# Editing an antibody interface against diphthamide biosynthesis protein 3

The target is fungal diphthamide biosynthesis protein 3, a small protein that helps make diphthamide, a modified histidine in elongation factor 2. The site combines short strands with cysteine-bearing loops and a stretch near the amino terminus. The binder is an antibody Fv, numbered sequentially along each chain.

Target: MPVSYYDEIELEDMSYDEEKDLFHYPCPCGDRFEITRSQLKDAEDVARCPSCSLIIRVVFDPIDFEDDDEPPRNTVDTSSNSVVAAAA

Starting design: VH: QVHLVQSGAEVKKPGASVKVSCKASGYTFKLSLMHWVRQAPGQRLEWMGWISTYFDEPRYSQKFQDRVTITRDTSASTAYMELSSLRSEDTAVYYCALRYVTETGRLETIWGQGTMVTVSS VL: DIVMTQSPDSLAVSLGERATINCKSSQNLILNSDGKNSLAWYQQKPGQPPKLLFYWASTRASGVPDRFSGSGSGTDFTLTISSLQAEDVAVYYCHQTRNGLSTFGGGTKVEIK

Predicted starting complex, target first:
Amino acid sequence: MPVSYYDEIELEDMSYDEEKDLFHYPCPCGDRFEITRSQLKDAEDVARCPSCSLIIRVVFDPIDFEDDDEPPRNTVDTSSNSVVAAAA
Amino acid sequence: QVHLVQSGAEVKKPGASVKVSCKASGYTFKLSLMHWVRQAPGQRLEWMGWISTYFDEPRYSQKFQDRVTITRDTSASTAYMELSSLRSEDTAVYYCALRYVTETGRLETIWGQGTMVTVSS
Amino acid sequence: DIVMTQSPDSLAVSLGERATINCKSSQNLILNSDGKNSLAWYQQKPGQPPKLLFYWASTRASGVPDRFSGSGSGTDFTLTISSLQAEDVAVYYCHQTRNGLSTFGGGTKVEIK
Repeated sequence: MPVSYYDEIELEDMSYDEEKDLFHYPCPCGDRFEITRSQLKDAEDVARCPSCSLIIRVVFDPIDFEDDDEPPRNTVDTSSNSVVAAAA
Repeated sequence: QVHLVQSGAEVKKPGASVKVSCKASGYTFKLSLMHWVRQAPGQRLEWMGWISTYFDEPRYSQKFQDRVTITRDTSASTAYMELSSLRSEDTAVYYCALRYVTETGRLETIWGQGTMVTVSS
Repeated sequence: DIVMTQSPDSLAVSLGERATINCKSSQNLILNSDGKNSLAWYQQKPGQPPKLLFYWASTRASGVPDRFSGSGSGTDFTLTISSLQAEDVAVYYCHQTRNGLSTFGGGTKVEIK
């Protein structure tokens, strides 16, 4: 379904799973939208729910995923952009 | 505040069809699913299917898939459930339920008031 | 389809005492992404539509009193009312949404003894 996505979610509002190295966000079906760090580094911006196949667009600053020589012991501050749900 | 208003009670004969509407009013969230659930008198809740506000591809319980059609009219903020080939066993209250993700990432579920459908000869 | 089995079917509890409702699923409900479970609990009072109590097995929905708690993981889940109040007389349902489909348990009717 490449035509359009369900909603836009800021990466900073997603949760990170260290073991699976992925970001996730609640899906109304009761599962999660998922996107991996590898996908973000490849400039993919679509998170997909594995249970219901809904999709969201992930809004993120590509600078956060540029080549970074330091280990991730430094806190990466996400952009100051706030997440706003679209009005109906 | 989001709330759901369903169409009024219906009395049908066996073999007919019924179409129940569910209008969402107030604020409509993008990340949402509309479920249809029925409950025969004195019986348990029974899931029939859902439709998203995003994809026009409903999903159905295997029990109902041959007789139920779930649709939506996004411009009217309304979902519909149509059940065909009615039998007396289909006498039940039919609920719509909107499950959505809030701005803070929490799940909420809002239920309609229910629509009584009575099937009798 | 995932089968959800609740026990007991009916439960009579004195006011102020603990009520415990069990729910078992025929399949593992653990979500791939974060280890939470695709399991919700609903309360249905007589003559009313259901009300959400918990999602992800143990996450409290808005407005749910502290005496309610949800627990469990995988295939075994529990809803507990630590001190039953008169307004808690209802039928309680567990609900799963794994794999884009949904199933309710058969319900547990809670009454005052």

All structures here are models, and the effects on binding are estimates that no experiment has tested.

At the outset, the heavy chain covers target Tyr25 to Cys29 and reaches Ser4 to Asp7, Cys52, Leu54 and Ile55. The light chain meets target Cys29 to Arg32 and nearby residues. Each round makes one edit to the running best.

## Around target Pro28 and Cys29

Round 1 makes heavy-chain p.Arg99Glu in CDR-H3, where the arginine lies against target Pro28. Predicted binding is reduced. Glutamate still reaches Pro28, but the pose shifts: heavy-chain Trp50 and Arg59 lose target Cys52, and light-chain Asp34 comes close to target Asp31. Reversing the charge may be poorly tolerated against this acidic target.

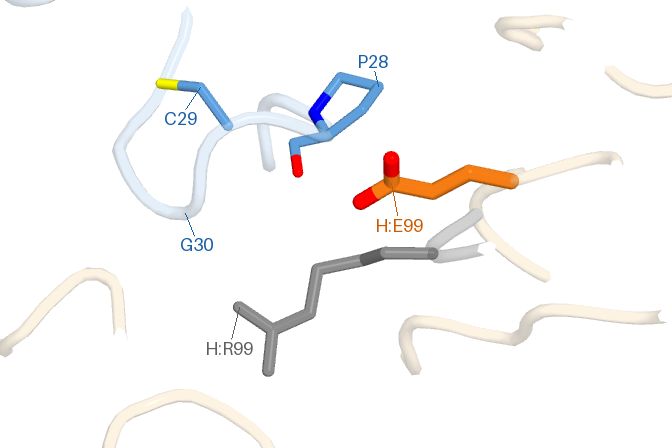
Heavy-chain p.Arg99Glu beside target Pro28, Cys29 and Gly30, with the old side chain gray, the new one orange and target residues blue. Each close-up shows one of several predicted models, with close polar atoms joined by dashes; a bond that most other predictions lack is treated as absent in the text.

In round 2, light-chain p.Thr97Asp replaces a CDR-L3 threonine that hydrogen-bonds to the backbone of target Cys29. The variant scores far below the running best. It has no reliable pose, so I can only suggest that a carboxylate is costly to bury against this loop.

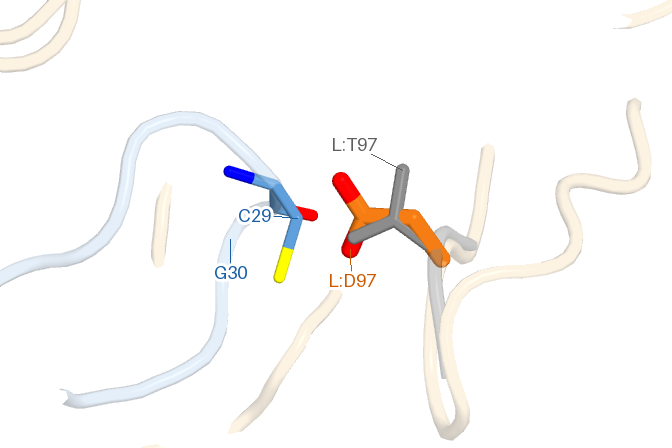
Light-chain p.Thr97Asp with target Cys29 and Gly30.

Heavy-chain Val101 in CDR-H3 rests on target Tyr25, Pro26, Cys27 and Pro28, and round 3 tries p.Val101Lys. This is expected to reduce affinity sharply. Again the complex cannot be placed with confidence. A long, charged side chain probably suits this largely nonpolar patch less well than compact valine does.

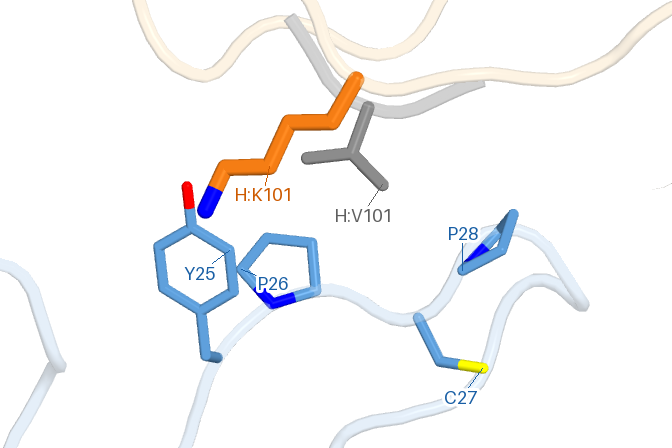
Heavy-chain p.Val101Lys, laid onto the earlier design's pose, with target Tyr25 to Pro28.

## The heavy-chain periphery

Round 4 brings heavy-chain p.Tyr27Trp, at a CDR-H1 position with no consistent target contact. The modelled interaction gets stronger, and this becomes the running best. Tryptophan makes no lasting contact either, so the contacts do not explain the gain. An effect on the shape of CDR-H1 is one possibility.

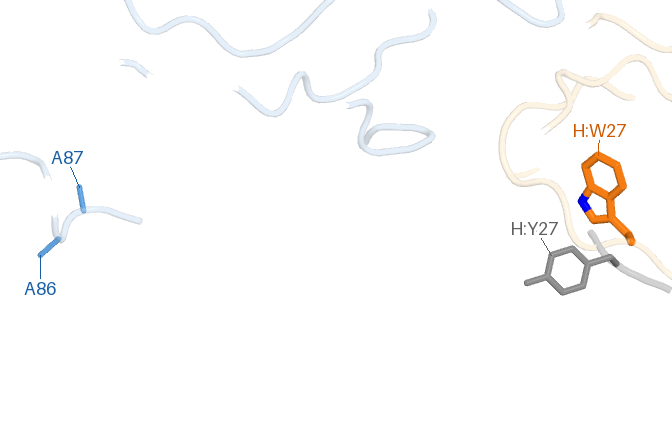
Heavy-chain p.Tyr27Trp with target Ala86 and Ala87.

Heavy-chain Glu57 in CDR-H2 also has no regular partner on the target when round 5 introduces p.Glu57Ile. Predicted binding is essentially unchanged, and the glutamate stays. Isoleucine only grazes target Ser53, probably burying too little surface to matter.

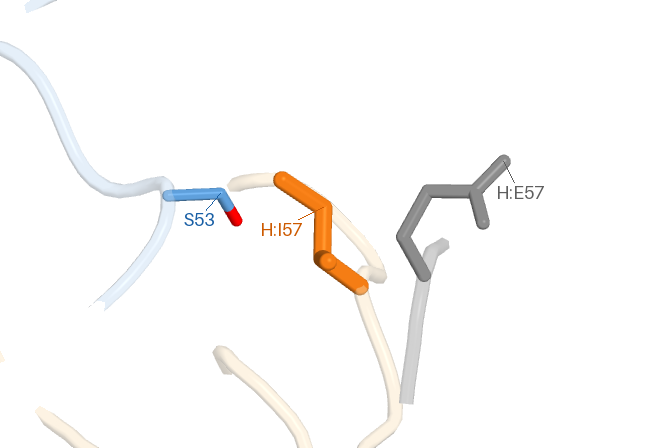
Heavy-chain p.Glu57Ile with target Ser53.

In round 6, heavy-chain p.Glu103Tyr alters a CDR-H3 residue that just brushes target Tyr25. It scores about level with the running best and is not kept. The ring makes only glancing contact with target Val3 and Tyr25, which suggests a rim position with little to grip.

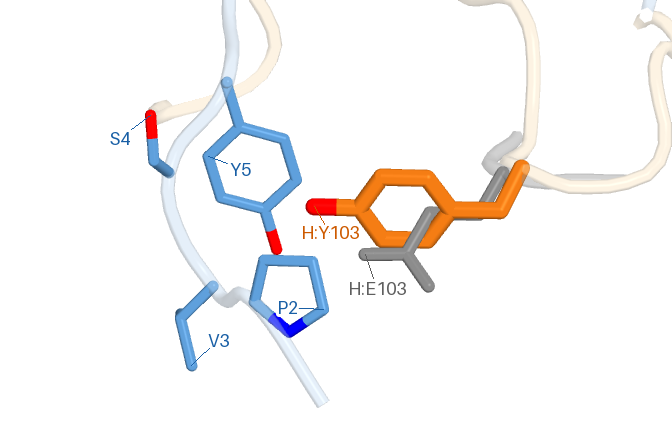
Heavy-chain p.Glu103Tyr with target Pro2 to Tyr5.

## Between the target's cysteine loops

Heavy-chain Leu33 in CDR-H1 sits against target Pro28, Cys29 and Leu54. Round 7 tests p.Leu33Tyr, and the modelled interaction gets weaker. Tyrosine keeps those partners and adds target Cys52, but heavy-chain Trp50 loses that cysteine, and light-chain Gly100 loses its backbone hydrogen bond to target Ser51. The ring seems to gain its contact at its neighbors' expense.

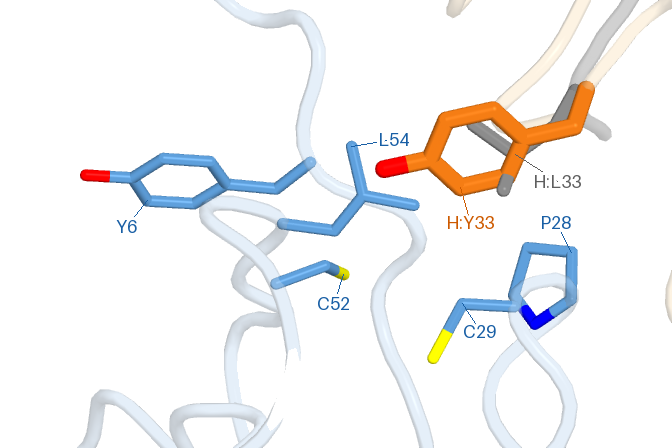
Heavy-chain p.Leu33Tyr with target Pro28, Cys29, Cys52 and Leu54.

Round 8 tries heavy-chain p.Leu33Ile, starting from the same leucine and the same contacts. This edit is expected to reduce affinity. Isoleucine touches the very same target residues, so contacts alone give no reason. Since both a larger ring and an isomer fall short, leucine's particular shape probably matters.

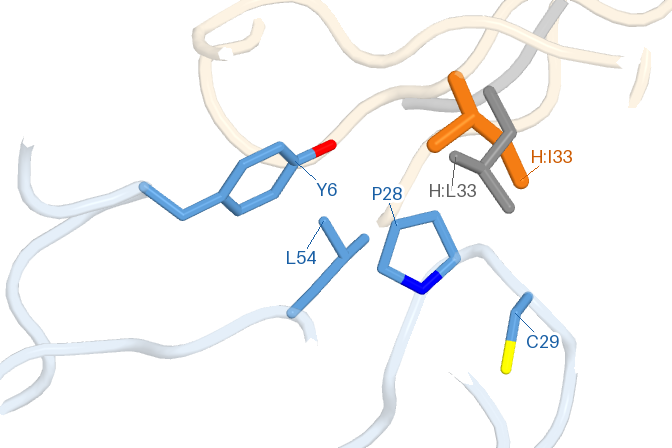
Heavy-chain p.Leu33Ile with target Pro28, Cys29 and Leu54.

## The light chain along target Gly30 to Arg32

In the running best, light-chain Leu31 of CDR-L1 lies across target Asp31 and Arg32. Round 9 removes its side chain with p.Leu31Gly. Predicted binding is greatly reduced. Glycine scarcely reaches Asp31, and added contacts elsewhere, including heavy-chain Leu31 with target Ile56, do not compensate. Lost packing is the likely cause, perhaps along with a more flexible loop.

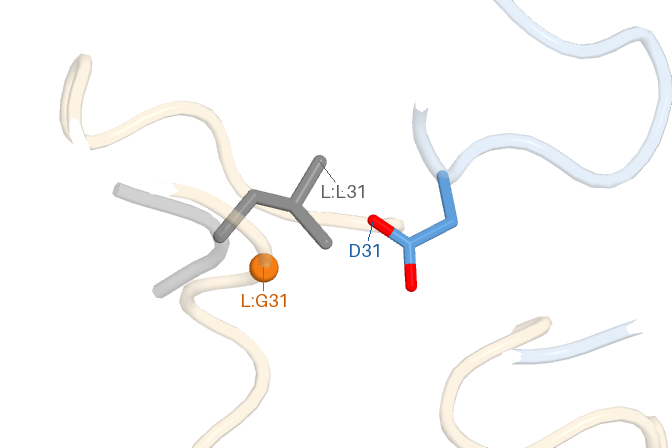
Light-chain p.Leu31Gly with target Asp31, the old binder laid onto the new pose.

Round 10 enlarges that leucine over target Asp31 and Arg32 with light-chain p.Leu31Trp. The variant scores below the running best. Tryptophan retains both partners, but light-chain Lys36 and Trp56 come off Arg32, and the bond from light-chain Gly100 to target Ser51 disappears. I infer that this position needs a side chain, but one small enough to leave its neighbors seated.

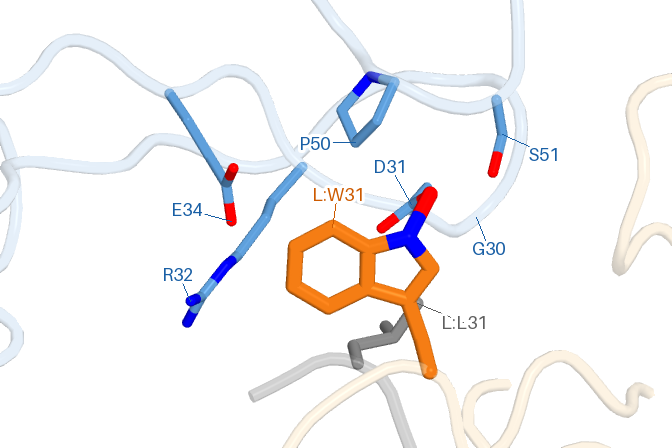
Light-chain p.Leu31Trp with target Gly30, Asp31, Arg32 and Ser51.

With light-chain p.Thr97Phe, round 11 returns to the threonine bonded to the backbone of target Cys29. The edit is expected to enhance affinity and joins heavy-chain Trp27 in the running best. Phenylalanine gives up the hydrogen bond and settles on target Gly30, whose lack of a side chain may let a flat ring approach the backbone closely. Light-chain Ser33 also gains hydrogen bonds to target Lys20 and Asp31, while light-chain Asp34 loses its salt bridge to target Arg32. The benefit may therefore come partly from this wider rearrangement.

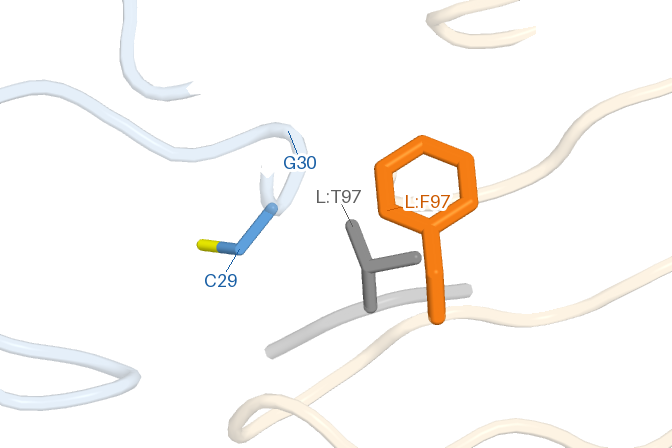
Light-chain p.Thr97Phe with target Cys29 and Gly30.

## Target Ser51 to Ile55

Heavy-chain Phe55 in CDR-H2 covers target Leu54 and Ile55, and round 12 makes it p.Phe55Trp. The modelled interaction is about as strong as before, so phenylalanine remains. Tryptophan meets the same residues, suggesting that there is room for a larger ring but nothing to gain from it.

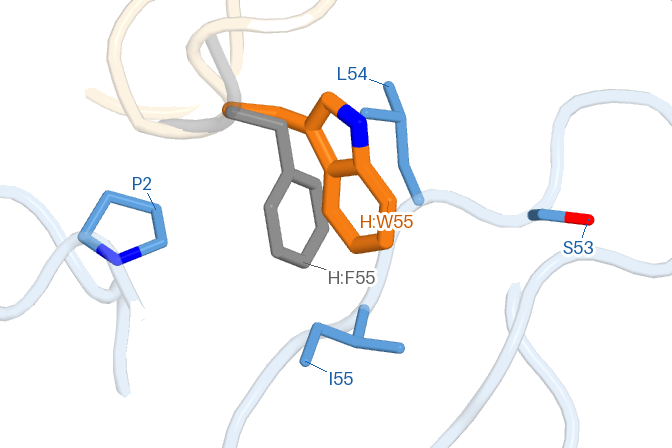
Heavy-chain p.Phe55Trp with target Ser53, Leu54 and Ile55.

Round 13 applies light-chain p.Gly100Leu to a CDR-L3 glycine that now only skims target Ser51 and Cys52. Predicted binding is reduced. Leucine presses on Cys52, but heavy-chain Trp50 loses its contact there and heavy-chain Arg59 loses its hydrogen bond to that cysteine's backbone. As in round 7, added bulk near Cys52 appears to displace existing partners.

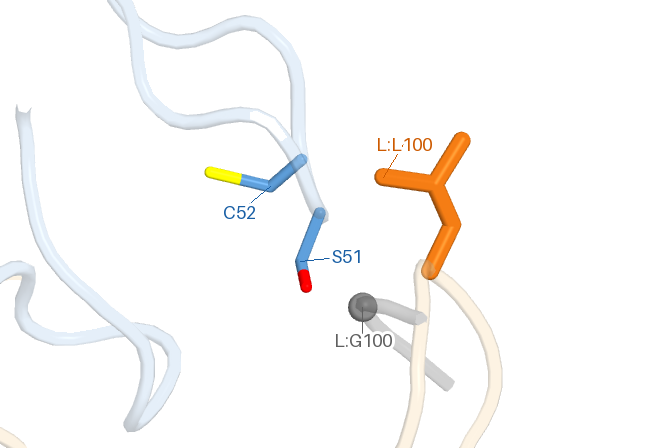
Light-chain p.Gly100Leu with target Ser51 and Cys52.

## The loops flanking target Pro28

Heavy-chain Lys30 in CDR-H1 forms a salt bridge with target Asp7 in the starting design, but has no steady contact in the running best. Round 14 tries p.Lys30Asn, which scores far below that design. Asparagine finds no stable partner either, and heavy-chain Leu107 gains contact with target Pro28. Neither observation explains the drop. The lysine might support the loop or attract the acidic target from a distance.

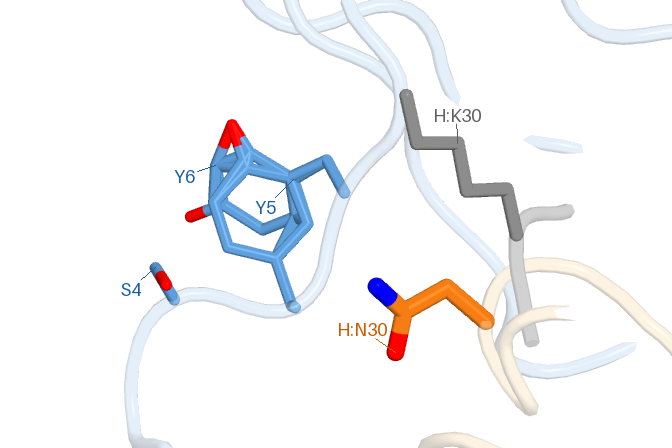
Heavy-chain p.Lys30Asn with target Ser4, Tyr5 and Tyr6.

In round 15, light-chain p.Phe97Leu exchanges the ring on target Gly30 for a branched aliphatic group. The modelled interaction gets much weaker. Leucine contacts target Cys29 instead, and the return of the salt bridge between light-chain Asp34 and target Arg32 does not rescue it. Taken with threonine and aspartate, this suggests that the position rewards a flat aromatic face and that hydrophobicity alone is insufficient.

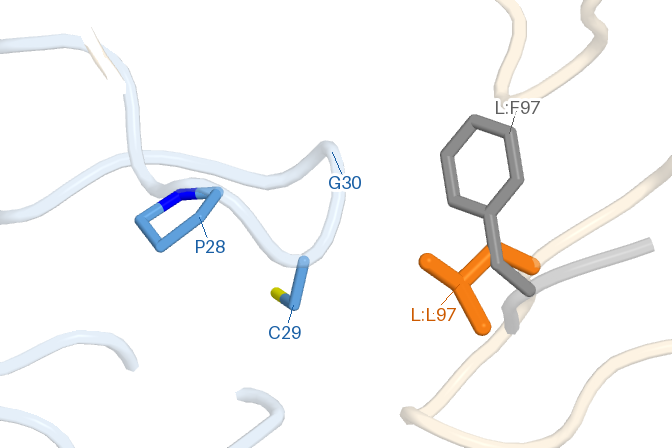
Light-chain p.Phe97Leu with target Pro28, Cys29 and Gly30.

Heavy-chain Ser32 in CDR-H1 lightly touches target Pro28, and round 16 introduces p.Ser32Leu. A large reduction in affinity is expected. Leucine makes no consistent target contact, and heavy-chain Arg59 loses its bond to target Cys52. The extra bulk may distort the loop between heavy-chain Leu31 and Leu33, both of which face the target.

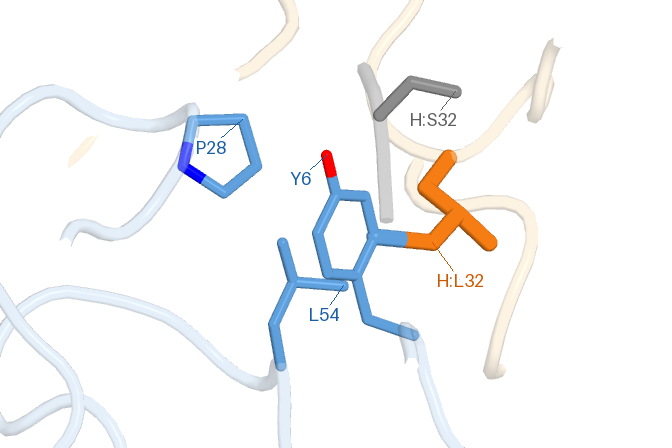
Heavy-chain p.Ser32Leu with target Tyr6, Pro28 and Leu54.

## The strand at target Leu54 and Ile55

Round 17 makes heavy-chain p.Phe55Leu, replacing the ring that covers target Leu54 and Ile55. Predicted binding is improved, and the edit is kept. Leucine holds both contacts, while neighboring heavy-chain Tyr54 gains a hydrogen bond to the backbone of Ile55. Since tryptophan and phenylalanine score alike, the smaller aliphatic side chain may help by letting CDR-H2 sit closer to the strand.

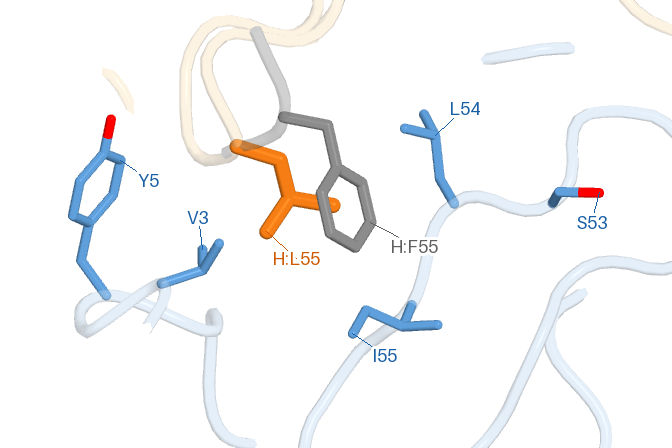
Heavy-chain p.Phe55Leu with target Ser53, Leu54 and Ile55.

## What the predictions favor

The best design overall carries heavy-chain p.Tyr27Trp and p.Phe55Leu with light-chain p.Thr97Phe. It scores far above the starting design, and its interface is predicted with confidence.

Final design: VH: QVHLVQSGAEVKKPGASVKVSCKASGWTFKLSLMHWVRQAPGQRLEWMGWISTYLDEPRYSQKFQDRVTITRDTSASTAYMELSSLRSEDTAVYYCALRYVTETGRLETIWGQGTMVTVSS VL: DIVMTQSPDSLAVSLGERATINCKSSQNLILNSDGKNSLAWYQQKPGQPPKLLFYWASTRASGVPDRFSGSGSGTDFTLTISSLQAEDVAVYYCHQFRNGLSTFGGGTKVEIK

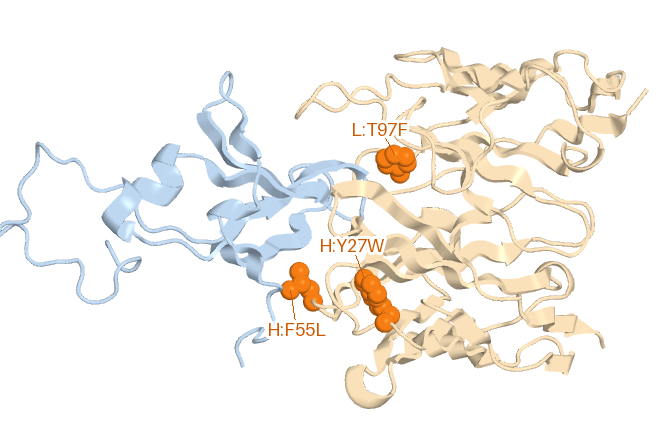
The whole final complex, with the target pale blue, the binder pale orange and side chains that differ from the start as orange spheres.

The predictions favor close, largely nonpolar packing over target Pro26 to Gly30. Heavy-chain Leu31, Leu33, Arg99 and Val101 gather around Pro28, with leucine preferred at 33, arginine over glutamate at 99 and valine over lysine at 101. Light-chain position 97 does best with an aromatic ring on target Gly30, while light-chain Leu31 provides a medium-sized side chain against target Asp31.

On the other side, heavy-chain Leu55 covers target Leu54 and Ile55, and heavy-chain Tyr54 bonds to the Ile55 backbone. Heavy-chain Trp50 and Arg59 hold target Cys52, and every variant that loses either contact scores lower. The models also prefer heavy-chain Trp27 and Lys30, although direct contacts explain neither preference.

The edits to avoid, on these predictions, are those that introduce acids beside target Pro28 and Cys29, put lysine on the nonpolar patch, or strip or greatly enlarge light-chain Leu31. Added bulk is also disfavored at heavy-chain positions 32 and 33 and light-chain position 100, where it seems to cost the neighboring residues their hold on the target.